# Fitting a nanobody to a Halogeometricum oxidoreductase domain

The surface covered by this nanobody was made up of short helices, the loops beside them and neighboring β-strands, with a mix of acidic, polar and hydrophobic side chains. It belonged to an oxidoreductase molybdopterin binding domain-containing protein from Halogeometricum. All structures and binding changes described here were computed, and none was measured.

Target sequence: MAQAPTADWGITVVGERQHTVRADDVTEATLTTGRVRVSCASGDRYDATWRGVGVGDLLDGASPPAETTHLVFESDSGYAACVPVGDAIGGLVAVERDGEALAEDESYATRFVAPGVDGARFVKGVERIRALSLPPEADPTEYENLDLDSPEYEKTDA

Starting nanobody: QVQLQESGGGLVQAGGSLRLSCAGSGRILSTNYIAWFRQAPGKEREFVSSIFRLGGSTVYRDSVKGRFTIARDNAANAVYLQMNSLKPEDTAVYYCAALSSEELEWYWGQGTQVTVSS

Modelled complex:
């Protein structure tokens, strides 16, 4: 099996500045571990232990605007989720699940996960995180693209 | 052990101001992500504001933008939430919380009541 820590991934965080974190920038000292439940639209749920880069650390490097209300997590496939910043900041962009690199077991190397966030918004293959300042009347779903046909992006319960 | 203590809550008229304080043990407030959350009766706890640990950037829920200000004072080992132009809808118990970056877990204070009368 190929060496997972050398998988070619990068995450560009866009605030008032751009900040890119690549696989080569990550050491064990910079990784965060957390147990997060994935809730699928099918009603199936599973818990896993995820390890990755904390969303807060990623944002800190990009100097998010003070009025940031939401983060948009985007994949290279165009899948995009818009998550309230309060929900997202407690999460991480995972590179490992249950002690195994995602790149060794999956078609993607990274995945956003966070406690209390719907599984449809756990974006796989995260390439970009954009900080948005939405006014109260804005509809955050207008910044999403959850239409991609993938079983792993299960619809949320209605 | 992470220990957080909120203070500064109380009863205030609509349009008034309050400043909440969060004190923490050791260096917890200077080395972790700190956020304020609130919980109104019968509702789920909701995010209000946070301040980032490295760059000092701040974020706010949309309903409090322009009215609330979070600030960190490392010399006093405290984080503050200045609340201006208060509305009855801001009535809630306000909690200070610190996020442990090693375990991805929030540690909570005991809460302080804010009541805004019309």
């Amino acid at each position: 099996m190929a060496q997972a820590p050398t998988a070619d991934w990068g995450i560009t965080v866009v605030g008032e500045r751009q900040h890119t974190v690549r696989a080569d920038d990550v050491t064990e000292a910079t990784l965060t571990t957390g147990r997060v439940r994935v809730s699928c639209a099918s009603g199936d749920r599973y818990d896993a232990t995820w390890r990755g880069v904390g969303v807060g650390d990623l944002l800190d490097g990009a100097s998010p605007p003070a009025e940031t209300t939401h983060l948009v997590f985007e994949s290279d496939s165009g899948y995009a989720a818009c998550v309230p910043v309060g929900d997202a900041i407690g999460g991480l962009v995972a590179v490992e699940r249950d002690g195994e690199a995602l790149a060794e077991d999956e078609s993607y190397a990274t995945r956003f996960v966070a406690p209390g966030v719907d599984g449809a918004r756990f974006v796989k293959g995260v390439e970009r995180i954009r900080a948005l300042s939405l006014p109260p009347e804005a509809d955050p779903t207008e910044y999403e693209n959850l239409d991609l046909d993938s079983p792993e992006y299960e619809k949320t319960d209605a | 052990q992470v220990q957080l203590q909120e203070s500064g809550g109380g009863l205030v008229q609509a349009g008034g101001s309050l400043r909440l304080s969060c004190a923490g043990s050791g260096r917890i407030l200077s080395t972790n992500y700190i956020a304020w959350f609130r919980q109104a009766p019968g509702k789920e706890r909701e995010f209000v504001s946070s301040i980032f640990r490295l760059g000092g950037s701040t974020v706010y829920r949309d309903s409090v933008k322009g009215r609330f200000t979070i600030a960190r004072d490392n010399a006093a080992n405290a984080v503050y939430l200045q609340m201006n132009s208060l509305k009855p809808e801001d009535t809630a118990v306000y909690y200070c919380a610190a996020l442990s970056s090693e375990e991805l877990e929030w540690y909570w204070g005991q809460g302080t009541q804010v009541t805004v009368s019309s």

Numbering runs sequentially along each chain and follows no antibody scheme. Every mutation was made in the nanobody, on the best version so far, called the working design.

## CDR2 and the CDR3 backbone

Ser50→Ala/Val59→Arg scored below the starting nanobody. It removed a hydroxyl and replaced a compact hydrophobic side chain with a long, charged one. Neither molecule could be placed reliably on the target, so contacts could not explain the loss.

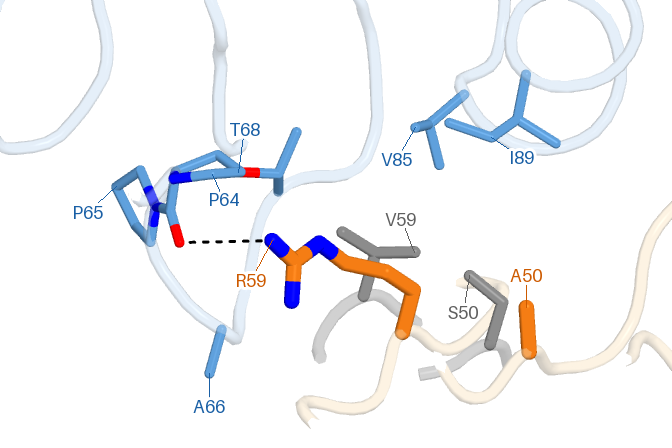
Ser50→Ala/Val59→Arg near target Pro64, Thr68, Val85 and Ile89, with old side chains gray, new ones orange and target residues blue. Each close-up shows one of several predicted models, with close polar atoms joined by dashes; only those that persist from model to model count as bonds in the text.

Val59→Arg alone was a predicted loss. The placement remained uncertain, but arginine was evidently unfavorable even with Ser50 intact.

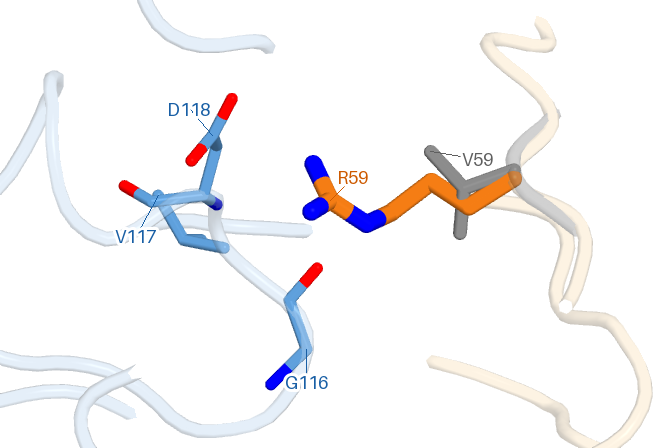
Val59→Arg near target Gly116, Val117 and Asp118, with the old binder laid onto the new pose.

Ser50→Tyr/Thr58→Trp left computed binding about the same. Aromatic rings offer plenty of surface to bury, yet these produced no well-defined interface, and the starting sequence stayed.

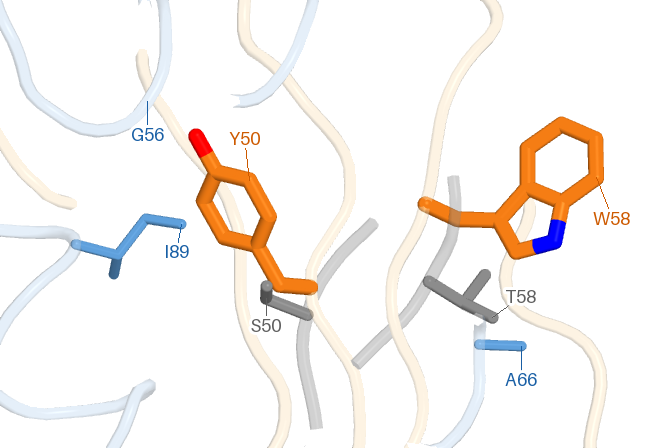
Ser50→Tyr/Thr58→Trp with target Gly56, Ala66 and Ile89.

With Arg53→Lys/Glu102→Thr, computed binding went up, and this mutant became the working design. The nanobody now had a credible position, with Lys53 grazing target Asp57 and Asp60 and the Thr102 backbone hydrogen-bonded to that of target Thr33. Shedding a negative charge may have eased the approach to this acidic target, but neither mutation was tested alone.

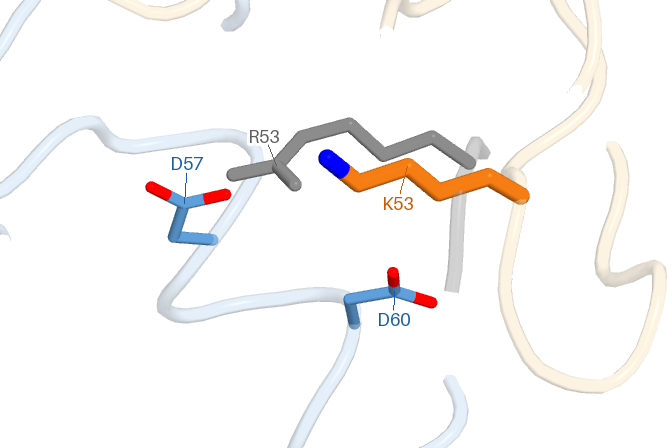
Arg53→Lys beside target Asp57 and Asp60.

## The target's Asp60 helix and Thr33 strand

Phe52→Leu/Leu104→Asp brought a large predicted loss. Phe52 had rested against target Leu59, Asp60, Pro64 and Ile89. Leu104 had lain against target Thr32, Gly34, Gly91 and Leu92 while pairing its backbone with Thr33. The mutant had no dependable placement. Both changes were plausible causes, since leucine covers less surface than a phenyl ring and aspartate is costly to remove from water.

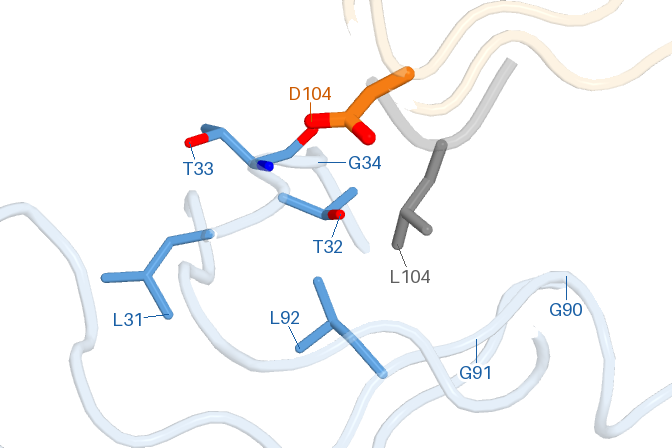
Leu104→Asp near target Thr32, Thr33, Gly91 and Leu92, with the mutant laid onto the earlier design's pose.

Gly55→Ser was expected to help and was carried forward. Glycine had made no consistent contact, whereas serine hydrogen-bonded to target Asp60 through both backbone and side chain. The gain belonged to this mutation, though not necessarily to those bonds, because replacing a flexible glycine can also steady a loop.

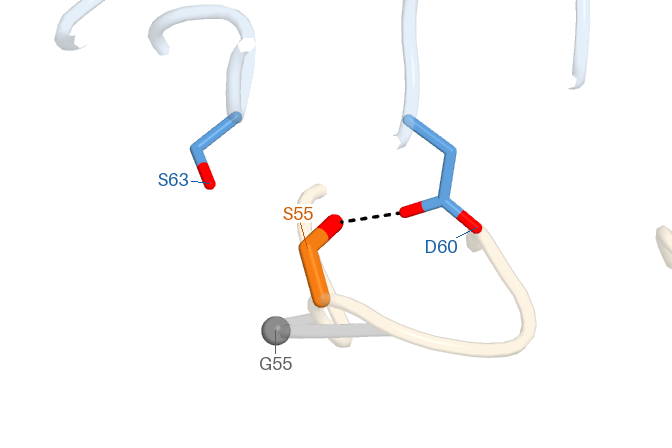
Gly55→Ser beside target Asp60 and Ser63.

Phe52→Tyr/Leu54→Val scored far below the working design. Leu54 had leaned on target Asp60 and bonded to it through the backbone, while Phe52 had sat among target Gly56, Leu59, Asp60, Pro64 and Ile89. No clear binding mode survived. The added hydroxyl may have lacked room or a partner in that largely nonpolar site, although valine could have contributed.

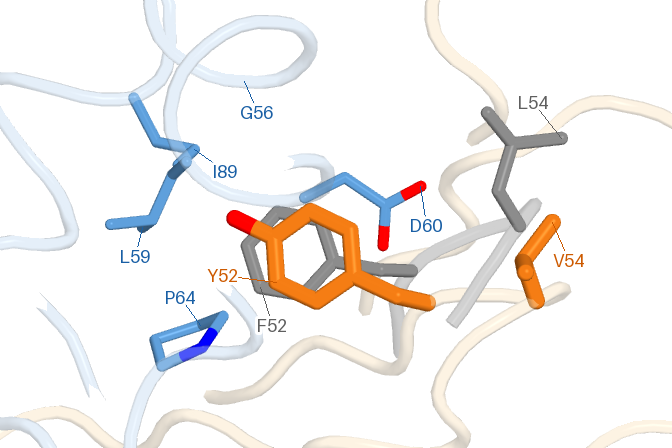
Phe52→Tyr/Leu54→Val with target Gly56, Leu59, Asp60, Pro64 and Ile89.

For Leu54→Phe/Leu104→Val, computed binding fell sharply, and the modelled complex became uncertain. Valine might have been too short to cover target Gly90, Gly91 and Leu92 as Leu104 had, or phenylalanine too bulky beside target Asp60.

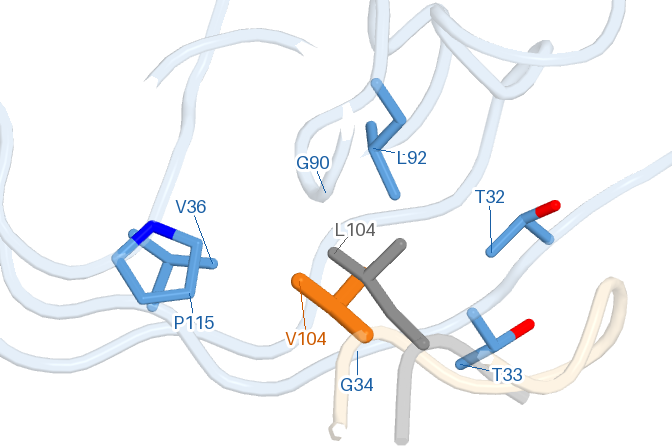
Leu104→Val near target Thr32, Thr33, Gly34, Gly90 and Leu92.

Ser55→Glu/Leu104→Met was far inferior by the score and could not be positioned with confidence. Glutamate would have brought a negative charge to where serine had bonded to target Asp60. Methionine kept position 104 hydrophobic but changed its shape, so repulsion and poorer packing were both possible.

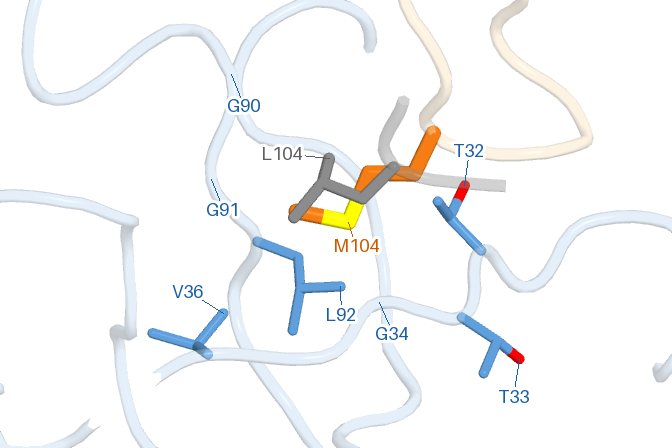
Leu104→Met near target Thr32, Gly34, Gly91 and Leu92.

Leu54→Thr/Trp106→His scored level with the working design and was not kept. Thr54 preserved the backbone bond to target Asp60 and traded leucine's packing for another hydrogen bond to it. Trp106 had pressed against target Ile89, while histidine only brushed target Gly90, and the salt bridge from binder Lys53 to target Asp57 disappeared. Gains and losses may have cancelled.

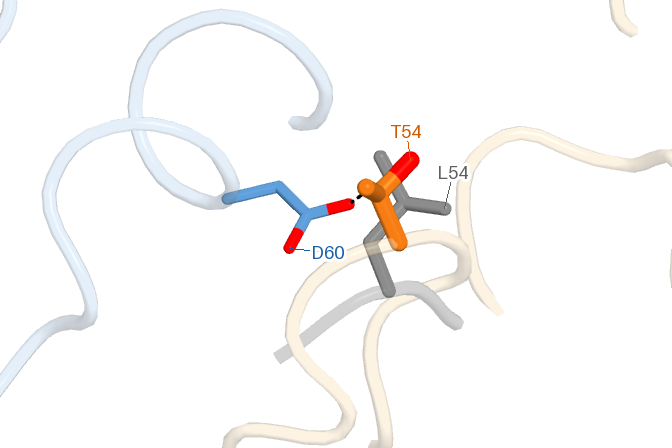
Leu54→Thr beside target Asp60.

Leu54→Ile/Thr102→Phe was expected to hurt. Both positions kept their contacts, with target Asp60 and Thr33 respectively, and binder Val59 even gained packing against target Pro64. The contacts did not account for the decline.

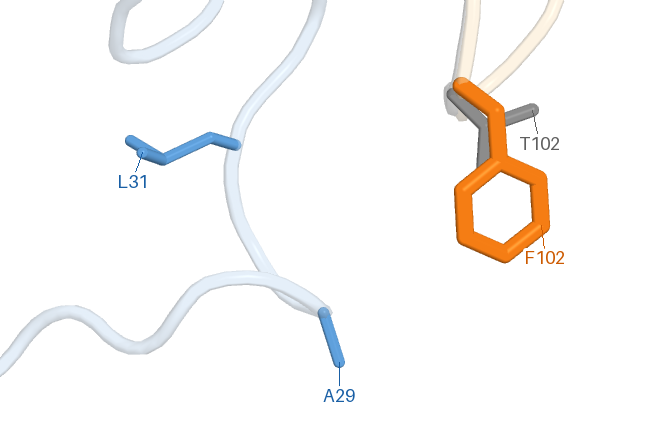
Thr102→Phe near target Ala29 and Leu31.

## Around the target's Pro64 loop

Computed binding dropped steeply with Ser57→Asn/Leu104→Gln. Ser57 had nestled against target Pro64 and hydrogen-bonded to its backbone, but the mutant had no settled orientation. Asparagine may have been too large for that spot, and glutamine put a polar amide where leucine had supplied nonpolar packing.

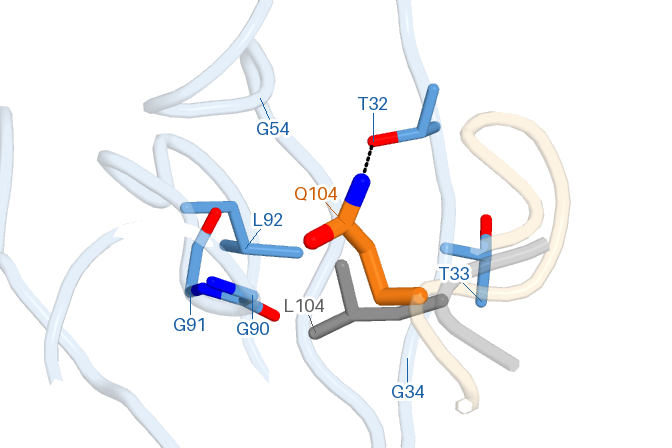
Leu104→Gln near target Thr32, Thr33, Gly34, Gly91 and Leu92.

Ser55→Gln made no appreciable difference to predicted binding, so serine stayed. Glutamine gave up the hydrogen bonds to target Asp60 and only skimmed that residue and Ser63. Meanwhile, contact with target Ile89 passed from binder Phe52 to Phe47. Serine's bonds therefore looked dispensable, consistent with the earlier gain having come partly from replacing glycine.

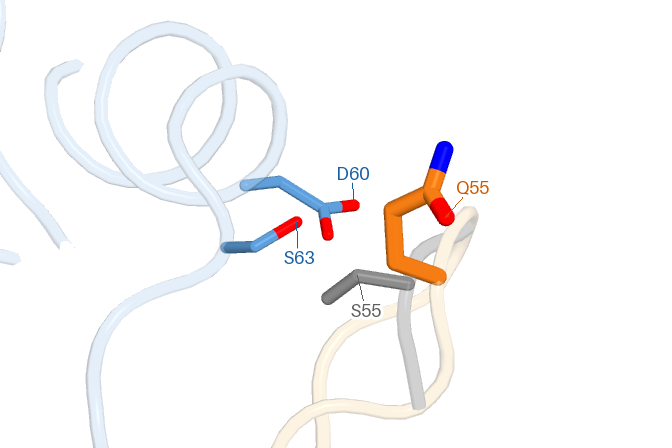
Ser55→Gln beside target Asp60 and Ser63.

Val59→Asn produced a large predicted loss. Valine had sat against target Val85, and with asparagine the nanobody no longer had a reliable position. The two side chains are similar in size, which suggested that this site needed nonpolar character. The earlier loss with arginine fitted that reading.

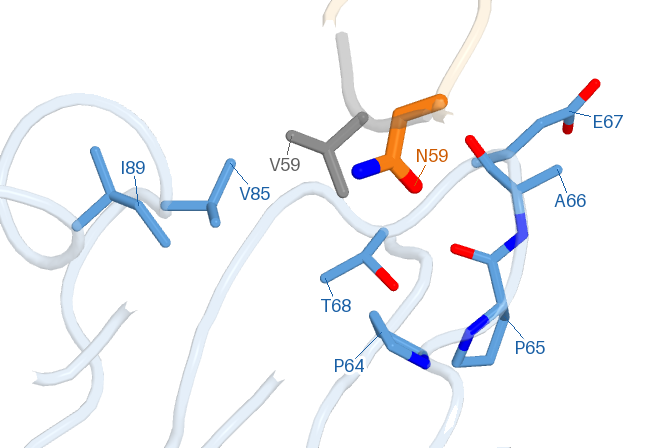
Val59→Asn near target Pro64, Thr68, Val85 and Ile89.

Ser50→Glu/Leu54→Tyr was expected to hurt badly, and it yielded no trustworthy complex. Ser50 had been in faint contact with target Ile89, so glutamate may have pushed a charge against a hydrophobic surface. Tyrosine may also have fitted poorly where leucine had met target Asp60.

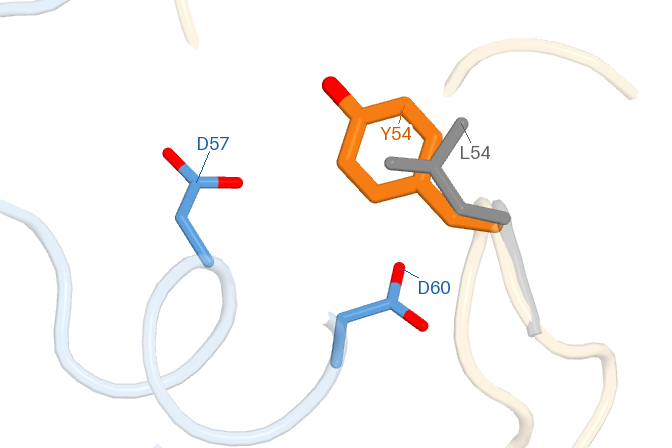
Leu54→Tyr near target Asp57 and Asp60, with the mutant laid onto the earlier design's pose.

Ser55→Ile/Ser57→Pro scored far below the working design, with its placement unresolved. The serines had hydrogen-bonded to target Asp60 and Pro64 respectively, and neither new side chain could do so. Since glutamine had been tolerated at 55, a distorted loop was a reasonable suspicion: proline and β-branched isoleucine both restrict the backbone.

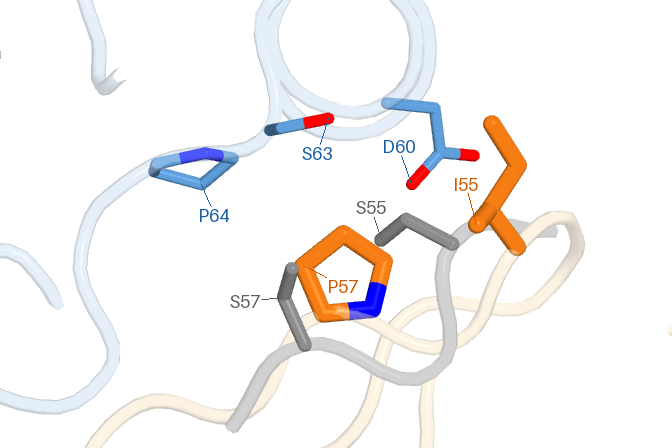
Ser55→Ile/Ser57→Pro with target Asp60, Ser63 and Pro64.

## CDR1 and CDR3 contacts

Tyr33→Gln/Ser101→Asn gave a large predicted gain and became the working design. Tyr33 had packed against target Gly56 and hydrogen-bonded to the backbones of Gly56 and Asp57, as well as the Asp57 side chain. Gln33 made only glancing contact with target Gly56 and Ile89. Position 101 likewise exchanged a backbone hydrogen bond to target Thr32 for a light touch.

Elsewhere, binder Phe47 gained packing against target Ile89, while binder Leu54 stopped packing against Asp60. The local contacts did not explain so large a gain. Perhaps the nanobody settled better onto the hydrophobic patch, but neither mutation could be credited separately.

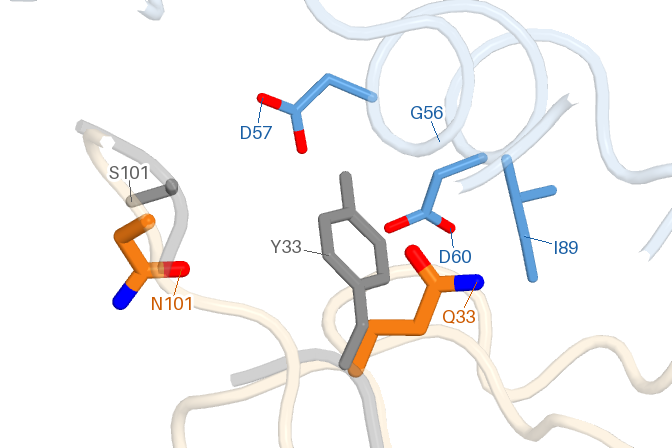
Tyr33→Gln/Ser101→Asn with target Gly56, Asp57, Asp60 and Ile89.

## The interface as a whole

The best design carried Tyr33→Gln/Arg53→Lys/Gly55→Ser/Ser101→Asn/Glu102→Thr. It scored far above the start and had a confidently predicted interface.

Final nanobody: QVQLQESGGGLVQAGGSLRLSCAGSGRILSTNQIAWFRQAPGKEREFVSSIFKLSGSTVYRDSVKGRFTIARDNAANAVYLQMNSLKPEDTAVYYCAALSNTELEWYWGQGTQVTVSS

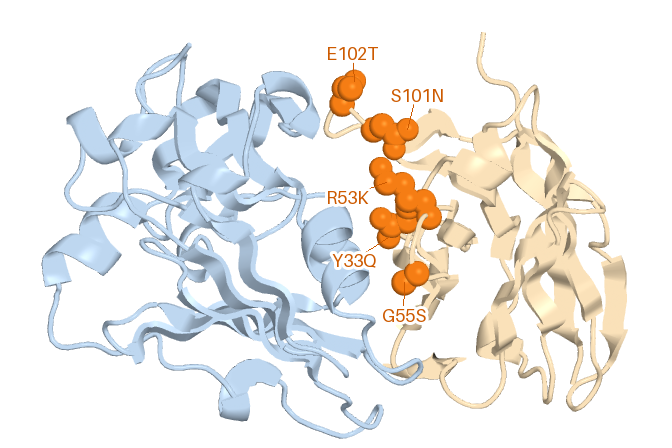
The whole final complex, with the target pale blue, the binder pale orange and side chains that differ from the start shown as orange spheres.

The predictions favored a hydrophobic center, with binder Phe47, Phe52, Val59 and Trp106 covering the patch around target Leu59, Pro64, Val85 and Ile89. Beside it, binder Leu104 packed near target Leu92 and joined Thr102 in backbone pairing with target Thr33. The framework extended the interface: Tyr60 paired its backbone with target Thr68, Asp62 lay against target Thr69 and Pro136, and Lys65 hydrogen-bonded to target Ser133 and Leu134.

Facing the acidic helix, the favored binder had Lys53 in a salt bridge with target Asp57, a backbone bond from position 54 to target Asp60, and a neutral polar residue, serine or glutamine, at 55. It also kept small serines at 50 and 57 and carried Gln33 and Asn101 together.

The clearest thing to avoid was a polar or charged side chain at 59, where single mutations lowered computed binding. Replacing Phe52, Ser57 or Leu104, putting an aromatic ring at 54, or adding an acid at 50 or 55 always accompanied large predicted losses, though only in double mutants. Overall, the predictions favored preserving the nonpolar packing and backbone pairing, with a positive or neutral polar rim facing the target's aspartates.